The surface this nanobody covers is mostly the face of a helix near the target's N-terminus, where greasy side chains sit among charged ones, plus the edge of another helix beside it. The target is an archaeal NusA-like transcription termination signal-binding factor, or possibly one domain of it.

Target sequence: MTKLNNEEIKLMMFLQDATKAAIRDVYDDGKTIAVVVAEGDVGKIIGPGGKIINNLKKKLKKDIIVIEWHEQLERFISNIFAPIKVNVIIEGETAKVISTPEERKYLIGRGGSKIKLAKILVERNFRKLEIRV

Starting nanobody: QVQLQESGGGLVQAGGSLRLSCAASGTPISKKIMGWYRQAPGKQREWVAGITRSGITGYADFVKGRFTISRDNAKNTVFLQMNSLKPEDTAVYYCNRVVPPGLEPPGPWGKGTQVTVSS

Here is the predicted structure of the unmutated complex.
């Protein structure tokens, strides 16, 4: 279950205050903050031309990734990889993420960082899964 | 220029209640995320509660539903209603801005208000 620690609670308060977005989860790995926002609220964090999110990155001195919430697991996983459009198939304890070969490196991320983040967010909000690209 | 005056502390039996106040001057708190902190003897100051400009509240995990933060922007004042007090809540309580993780609230700090909870 998603139980926020005190630092995550403060971060959530700051982000909600700055953006007016409804935020469902935050996760900070030390370099990057992942923000899970309510459906329809991504634009409130991004802002026109990325203006809002870029200001937040400066203030927080970290990269920020915005994930749109969805109640269906497959769509939530797909949203983690936005703007790249992927097809997600759940088989047992594995989620297969299907895209073009050209997009595959972007789904994996530097050092597997995107996949690791996806696993963490899925576990925090749904259940533990392996994620395969 | 900015001054923060905490009040409302005192000695109370375990299970009791106190209401803390923080009167601010020199800056409108309506434009700030405000919070309460506490410091027990020999320990570092720790965040207790926060309230956003729009009234969204957040609490440290040890609060467990016992405290309620509120604000009155017209009086430039922040409050902390403390119920079901425990001896481990004994500390000096301070108000200040809530800042992002990893940063310190900029001074000044007020003198704080002593809360002592006896068993």
């Amino acid at each position: 279950m998603t139980k926020l620690n005190n630092e995550e609670i403060k971060l959530m308060m700051f982000l909600q205050d700055a953006t007016k977005a409804a935020i469902r989860d935050v996760y900070d790995d030390g370099k990057t903050i992942a923000v899970v926002v309510a459906e329809g609220d991504v634009g409130k964090i991004i802002g026109p031309g990325g203006k809002i999110i870029n200001n937040l990155k400066k203030k927080l001195k970290k990269d920020i990734i915005v994930i749109e919430w969805h109640e269906q697991l497959e769509r939530f996983i797909s949203n983690i990889f936005a703007p790249i459009k992927v097809n997600v198939i759940i088989e047992g304890e594995t989620a297969k993420v299907i895209s073009t070969p050209e997009e595959r490196k972007y789904l994996i991320g530097r050092g597997g960082s995107k996949i690791k983040l996806a696993k963490i967010l899925v576990e925090r909000n749904f259940r533990k899964l392996e994620i395969r690209v | 220029q900015v001054q923060l005056q905490e009040s409302g502390g005192g000695l109370v039996q375990a299970g009791g209640s106190l209401r803390l106040s923080c009167a601010a001057s020199g800056t409108p708190i309506s434009k700030k995320i405000m919070g309460w902190y506490r410091q027990a003897p020999g320990k570092q100051r720790e965040w207790v509660a926060g309230i956003t400009r729009s009234g969204i509240t957040g609490y440290a995990d040890f609060v467990k539903g016992r405290f309620t933060i509120s604000r009155d922007n017209a009086k430039n004042t922040v409050f902390l209603q403390m119920n079901s007090l425990k001896p481990e809540d004994t500390a000096v309580y301070y108000c200040n801005r809530v800042v992002p993780p990893g940063l310190e609230p900029p001074g000044p700090w007020g003198k704080g208000t002593q809360v002592t909870v006896s068993s």

Residues are numbered sequentially along each chain, without an antibody numbering scheme. Every structure and outcome here is a computer's prediction, with no lab measurement behind it.

At the start, the binder's framework Trp47 lies across the target's Asn6, Ile9, Lys10 and Met13. CDR2 gathers around target Asp17, while CDR3 reaches Glu7, Lys10, Leu11, Phe14 and Leu60. Each step alters the best design so far and is judged against it.

We begin with G50N, which appears to impair predicted binding. The binder's Gly50, in CDR2, only grazes target Met13. Asparagine presses against it, but binder Trp47 and Thr52 lose their own hold on that methionine, and Arg53 fits less closely against target Asp17. The added side chain probably crowds its neighbors.

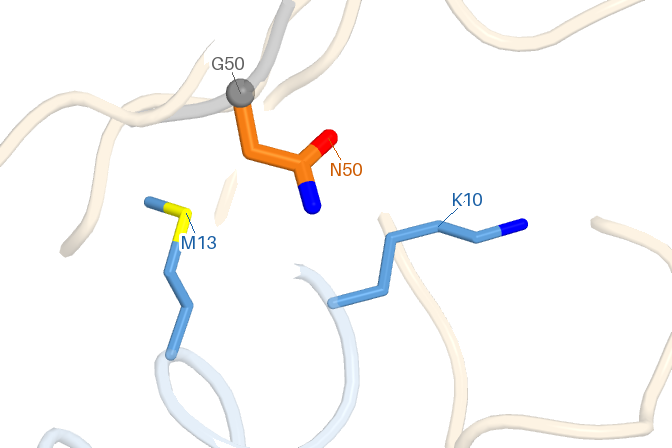
G50N near target Lys10 and Met13, with the old side chain in gray, the new one in orange and target residues in blue. In every panel, a dashed line is a polar contact in that particular model; the text counts only contacts that most of the models share.

If you make G50V+R53H, predicted binding drops sharply, and the model cannot settle on a docking position. Valine adds bulk beside target Met13. Histidine replaces the CDR2 arginine that forms a salt bridge and hydrogen bonds with target Asp17, and it is shorter and mostly uncharged. Either could be responsible.

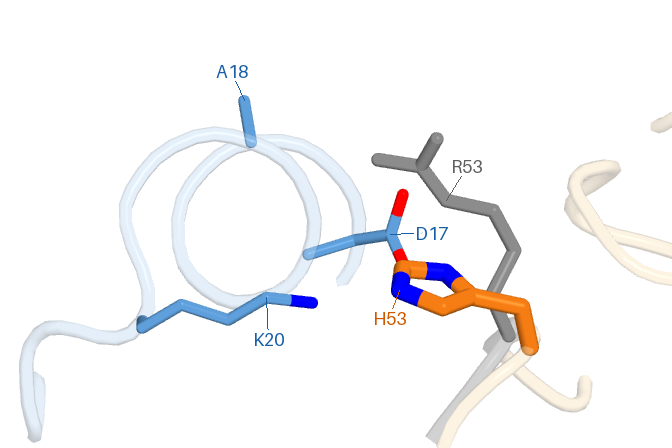
R53H laid onto the earlier design's pose, with target Asp17, Ala18 and Lys20.

In the R53M+P100W variant, predicted recognition of the target is far poorer, with no dependable complex to inspect. Methionine cannot pair with target Asp17 as arginine does. Tryptophan may also be too large for the spot where CDR3's compact Pro100 rests on target Phe14 and Leu60.

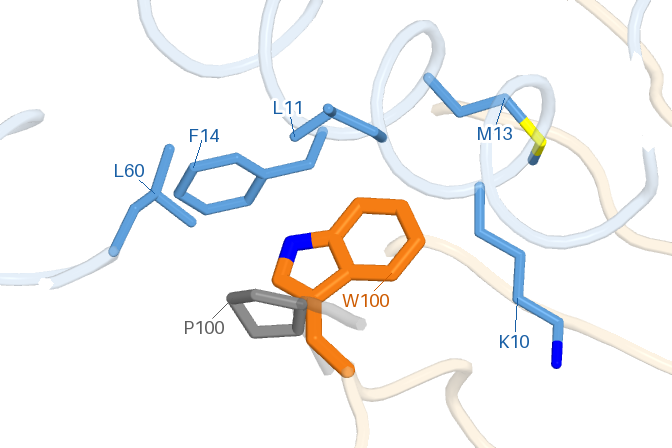
P100W with target Lys10, Leu11, Met13, Phe14 and Leu60.

The T52D+Y59H variant underperforms the best design so far in predicted binding. In CDR2, Thr52 touches target Met13 and Asp17. Aspartate gives up the methionine and puts a negative charge close to Asp17, so repulsion is a likely cause. The binder's position 59 stays peripheral, with histidine brushing target Ile9 where tyrosine brushes Asn6 as well.

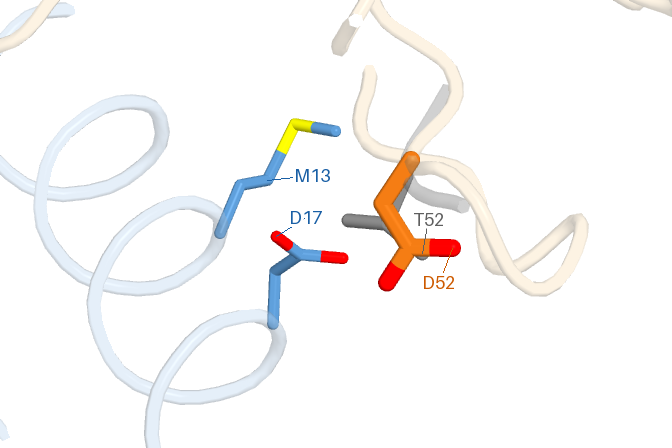
T52D with target Met13 and Asp17.

For R53F+P101R, the model points to badly impaired binding and cannot place the binder reliably. Phenylalanine offers target Asp17 neither a charge nor a side-chain hydrogen bond. In CDR3, a long, flexible arginine replaces the proline lying against target Glu7 and Leu11. Their effects cannot be separated.

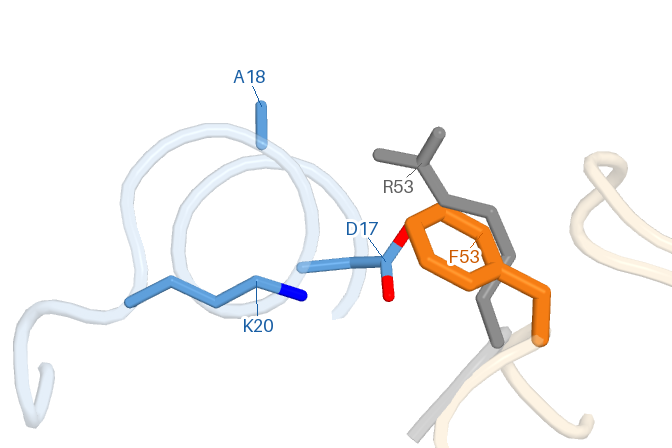
R53F with target Asp17, Ala18 and Lys20.

When S54F+P101L is modeled, the complex is strongly destabilized, again leaving no trustworthy arrangement. CDR2's small, polar Ser54 sits at the fringe of target Asp17, a setting that may suit a large oily ring poorly. Leucine keeps position 101 hydrophobic but removes proline's constraint on the loop.

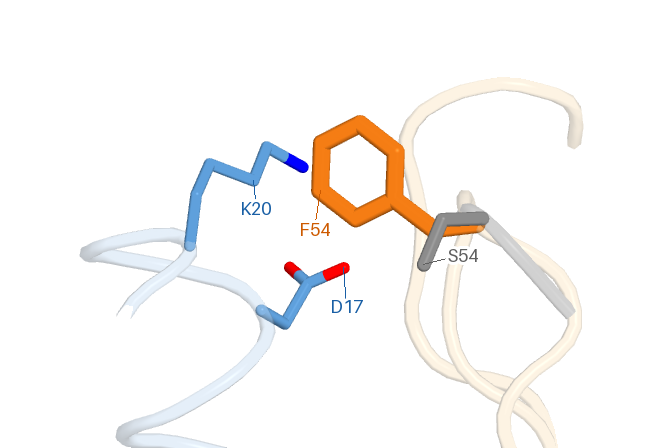
S54F laid onto the earlier design's pose, with target Asp17 and Lys20.

Next comes V98L, which appears to enhance predicted binding. CDR3's Val98 meets only target Lys10. Leucine, one carbon longer, keeps that contact and reaches Met13, while binder Pro101 now also touches Lys10. The likely gain is a snugger hydrophobic fit against the methionine and the lysine's hydrocarbon stem. Leu98 is carried forward.

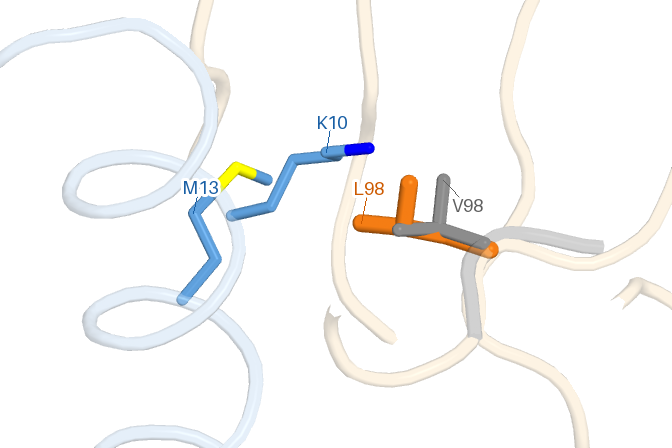
V98L with target Lys10 and Met13.

Make R53N+Y59L and predicted binding falls steeply. Asparagine hardly reaches target Asp17, the salt bridge and backbone hydrogen bond disappear, and the binder shifts on the target. Leucine at 59 skims target Asn6 and Ile9 just as tyrosine does, which makes the lost grip on Asp17 the likelier cause.

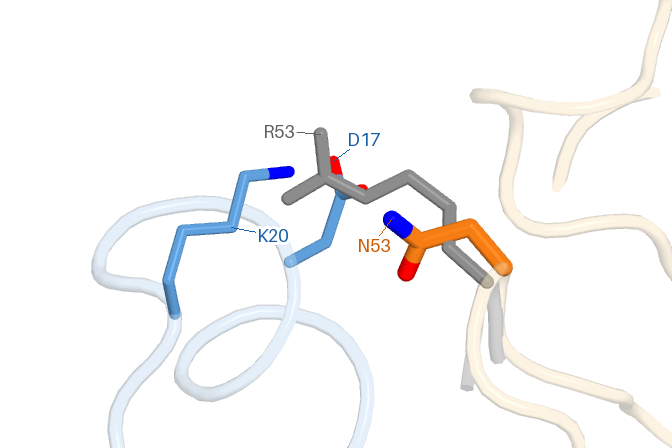
R53N with target Asp17 and Lys20, the old binder laid onto the new pose.

With R53S+P101K, predicted recognition is about equal to that of the best design so far. Serine loses the salt bridge but hydrogen bonds to target Asp17 and retains the backbone bond, suggesting that hydrogen bonding can stand in for charge here. Lys101 gives up proline's contacts with target Lys10 and Leu11 and only grazes Glu7, while binder Pro100 picks up Leu11. Neither change is kept.

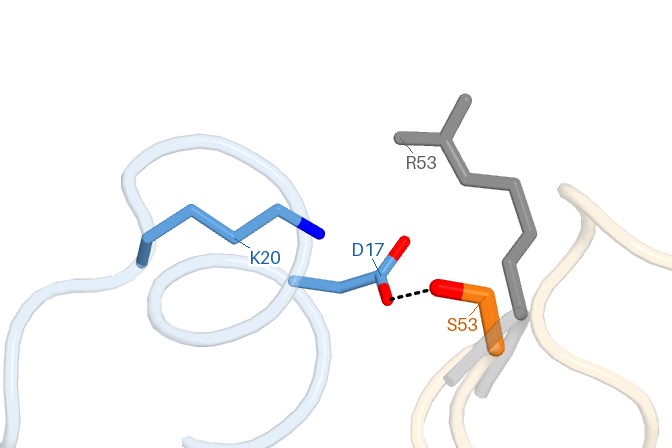
R53S with target Asp17 and Lys20.

The P101H variant's predicted binding roughly parallels the best design so far. Histidine stays against target Glu7 but lets go of Lys10 and Leu11, and binder Leu98 slips off Met13. These losses cost little, so proline seems dispensable here. Still, the change is not adopted.

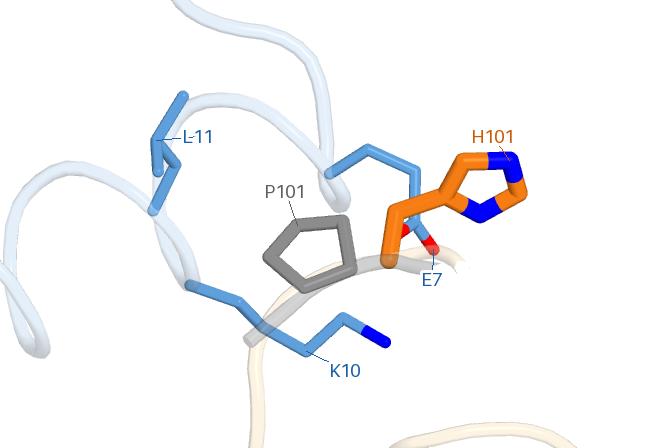
P101H with target Glu7, Lys10 and Leu11.

For I33Y+I51V, the model reports essentially unaltered binding. In CDR1, tyrosine preserves isoleucine's contacts with target Phe14 and Asp17 and adds a hydrogen bond to the latter. Binder Thr52 and Ser54 also bond to Asp17, while Arg53 loses its backbone bond. CDR2's position 51 remains marginal to target Met13. The network seems rearranged more than strengthened, and the pair is left behind.

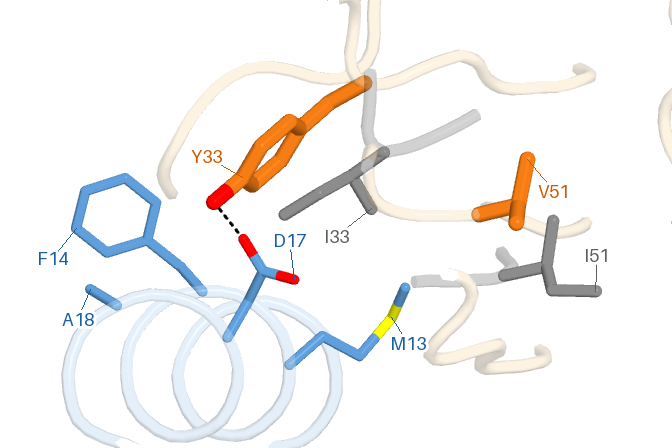
I33Y+I51V with target Met13, Phe14, Asp17 and Ala18.

Modeling L98Y destabilizes the complex severely. Tyrosine still lies against target Lys10 and hydrogen bonds to its backbone, but it loses Met13. Binder Thr52 and Ser54 gain bonds to target Asp17, yet binder Ile33 comes away from it, Arg53 loses its backbone bond, and Pro101 leaves target Glu7. The rigid ring probably fits poorly enough to disturb all three loops.

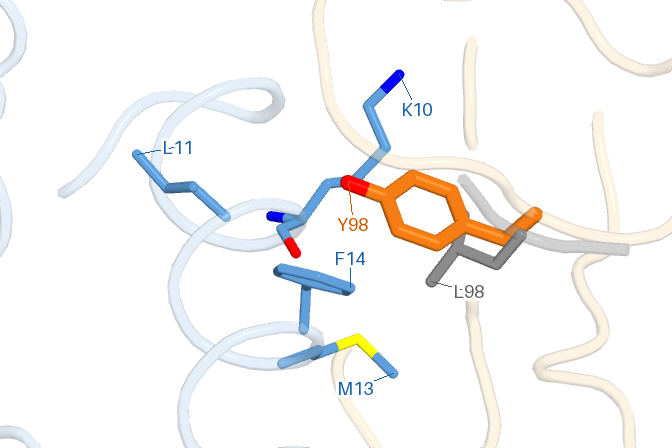
L98Y with target Lys10, Leu11, Met13 and Phe14.

The pair G50N+Y59F appears to impair predicted binding heavily, and no convincing complex emerges. Phenylalanine removes only a hydroxyl at the rim, near target Asn6 and Ile9. Asparagine at 50 already hurts on its own, so crowding at target Met13 is the stronger suspect.

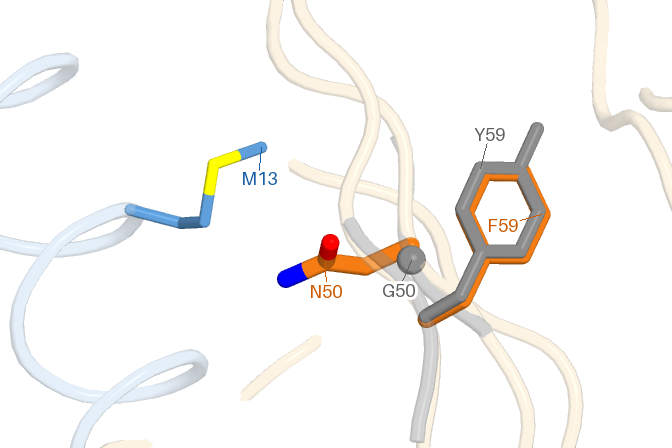
G50N+Y59F with target Met13.

If you introduce S54F+L98F, predicted binding goes far down. The binder's Phe54 trades a faint touch on target Asp17 for contact with Lys20. Phe98 keeps both of leucine's partners, target Lys10 and Met13, while binder Trp47 loses Asn6. These modest shifts do not explain so large a drop, although it echoes the trouble with tyrosine at 98.

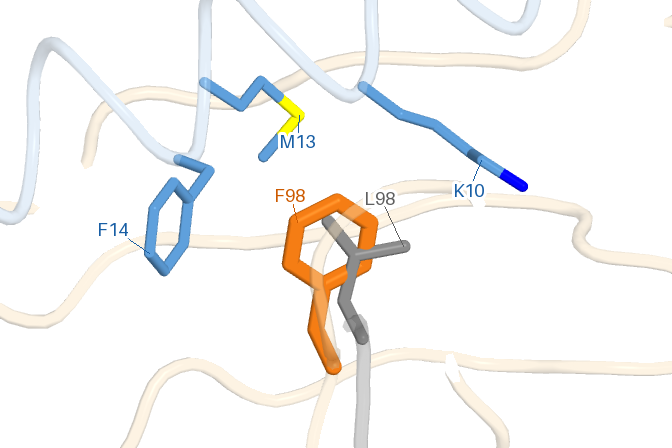
L98F with target Lys10, Met13 and Phe14.

In the P101K+L103M variant, predicted recognition improves. CDR3's Leu103 only brushes target Lys59, whereas the longer, more flexible methionine settles against Phe14, Lys59 and Leu60. Lys101 again sheds proline's contacts and just skirts target Glu7, with binder Pro100 taking over Leu11. The methionine's hydrophobic fit is a plausible source of the gain, but it is never tested alone. Both changes are carried forward.

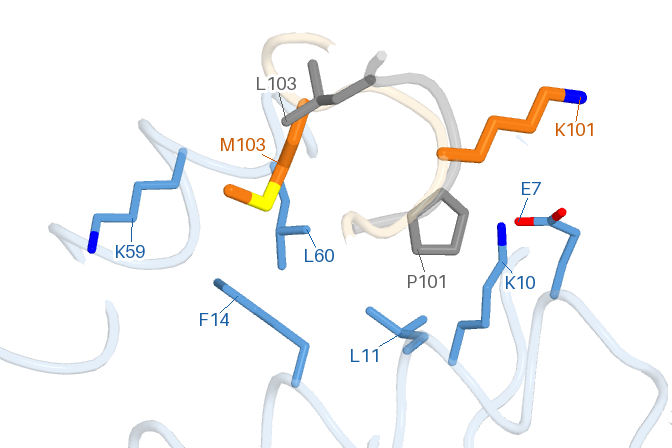
P101K+L103M with target Glu7, Lys10, Leu11, Phe14, Lys59 and Leu60.

The T52M+L98E variant falls far short in predicted binding, and its placement is uncertain. Methionine asks for more room than threonine between target Met13 and Asp17. Glutamate might seem a partner for target Lys10, but it puts a charge where leucine lies against Met13. Either change could spoil the fit.

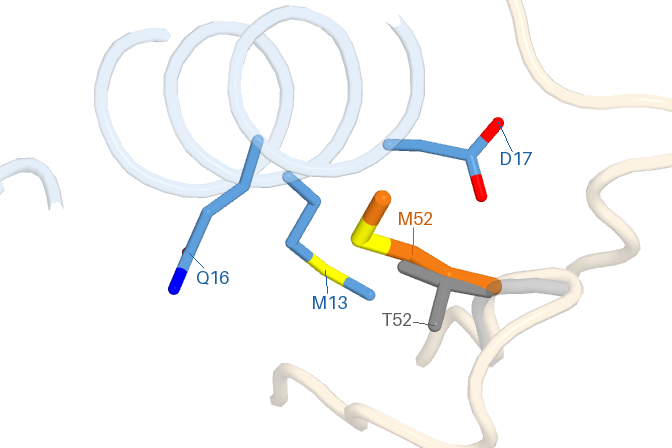
T52M laid onto the earlier design's pose, with target Met13, Gln16 and Asp17.

For T52V+G58R, the prediction is greatly impaired binding. Valine retains threonine's contacts with target Met13 and Asp17, though it lacks the hydroxyl. Arginine leans on target Ile9 and Met13, which CDR2's Gly58 hardly reaches. The contacts leave the loss unexplained, but a charge on this greasy patch, or the loss of glycine's flexibility, could be costly.

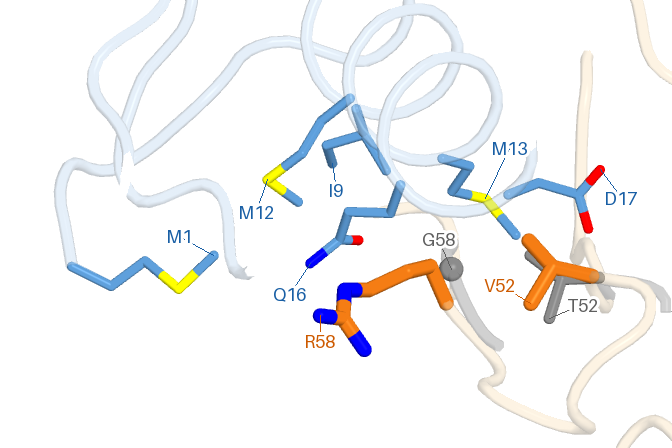
T52V+G58R with target residues including Ile9, Met13, Gln16 and Asp17.

When Y59F+G102Y is modeled, the complex is stabilized. CDR3's Gly102 merely passes near target Lys59 and Lys61. Tyrosine nestles among the target's Leu11, Ile33, Leu60 and Lys62, and both touches and hydrogen bonds to Asp28 on a strand. That suits a greasy ring with a polar tip. Binder Pro100 loses Leu60, and Phe59 stays at the rim by target Asn6 and Ile9. The contacts point toward the tyrosine, though the pair is only tested together. Both are kept.

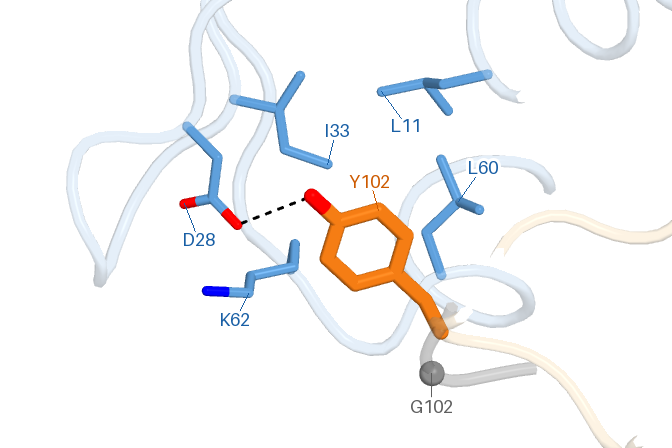
G102Y with target Leu11, Asp28, Ile33, Leu60 and Lys62.

The overall best design carries Y59F+V98L+P101K+G102Y+L103M. Its predicted binding is far better than the starting nanobody's, and the model is confident in its interface.

Final nanobody: QVQLQESGGGLVQAGGSLRLSCAASGTPISKKIMGWYRQAPGKQREWVAGITRSGITGFADFVKGRFTISRDNAKNTVFLQMNSLKPEDTAVYYCNRLVPKYMEPPGPWGKGTQVTVSS

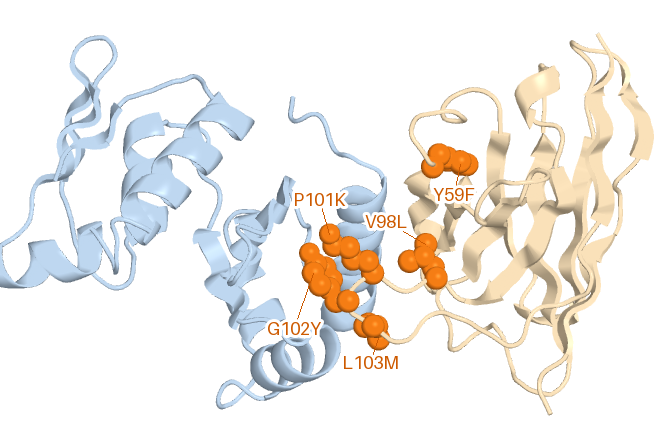
The final complex, with the target in pale blue, the binder in pale orange and side chains that differ from the start as orange spheres.

So what does this target want? The predictions favor a polar grip on its Asp17 and well-fitted hydrophobic cover along the helix. Binder Arg53 supplies the grip, and a hydrogen-bonding serine there holds up in one pairing. Binder Ile33, or a tyrosine in its place, spans target Phe14 and Asp17. Thr52 sits between target Met13 and Asp17, while framework Trp47 covers Asn6, Ile9 and Lys10 and binder Asp61 adds a backbone hydrogen bond with Asn6.

In CDR3, the predictions favor a midsized aliphatic leucine at 98 against target Lys10 and Met13, the only gain traced to a single change. The best design also has compact Pro100 on target Leu11 and Phe14, Tyr102 reaching across to Asp28, and Met103 against Phe14 and Leu60. Position 101, beside target Glu7, is more forgiving and accepts histidine or lysine.

The predictions argue against replacing the binder's Gly50 or putting an aromatic ring at 98. With less certainty, because these changes come in pairs, they also disfavor an acid at 52 or 98, phenylalanine at 54, arginine at 58, tryptophan at 100, and any residue at 53 that lets go of target Asp17.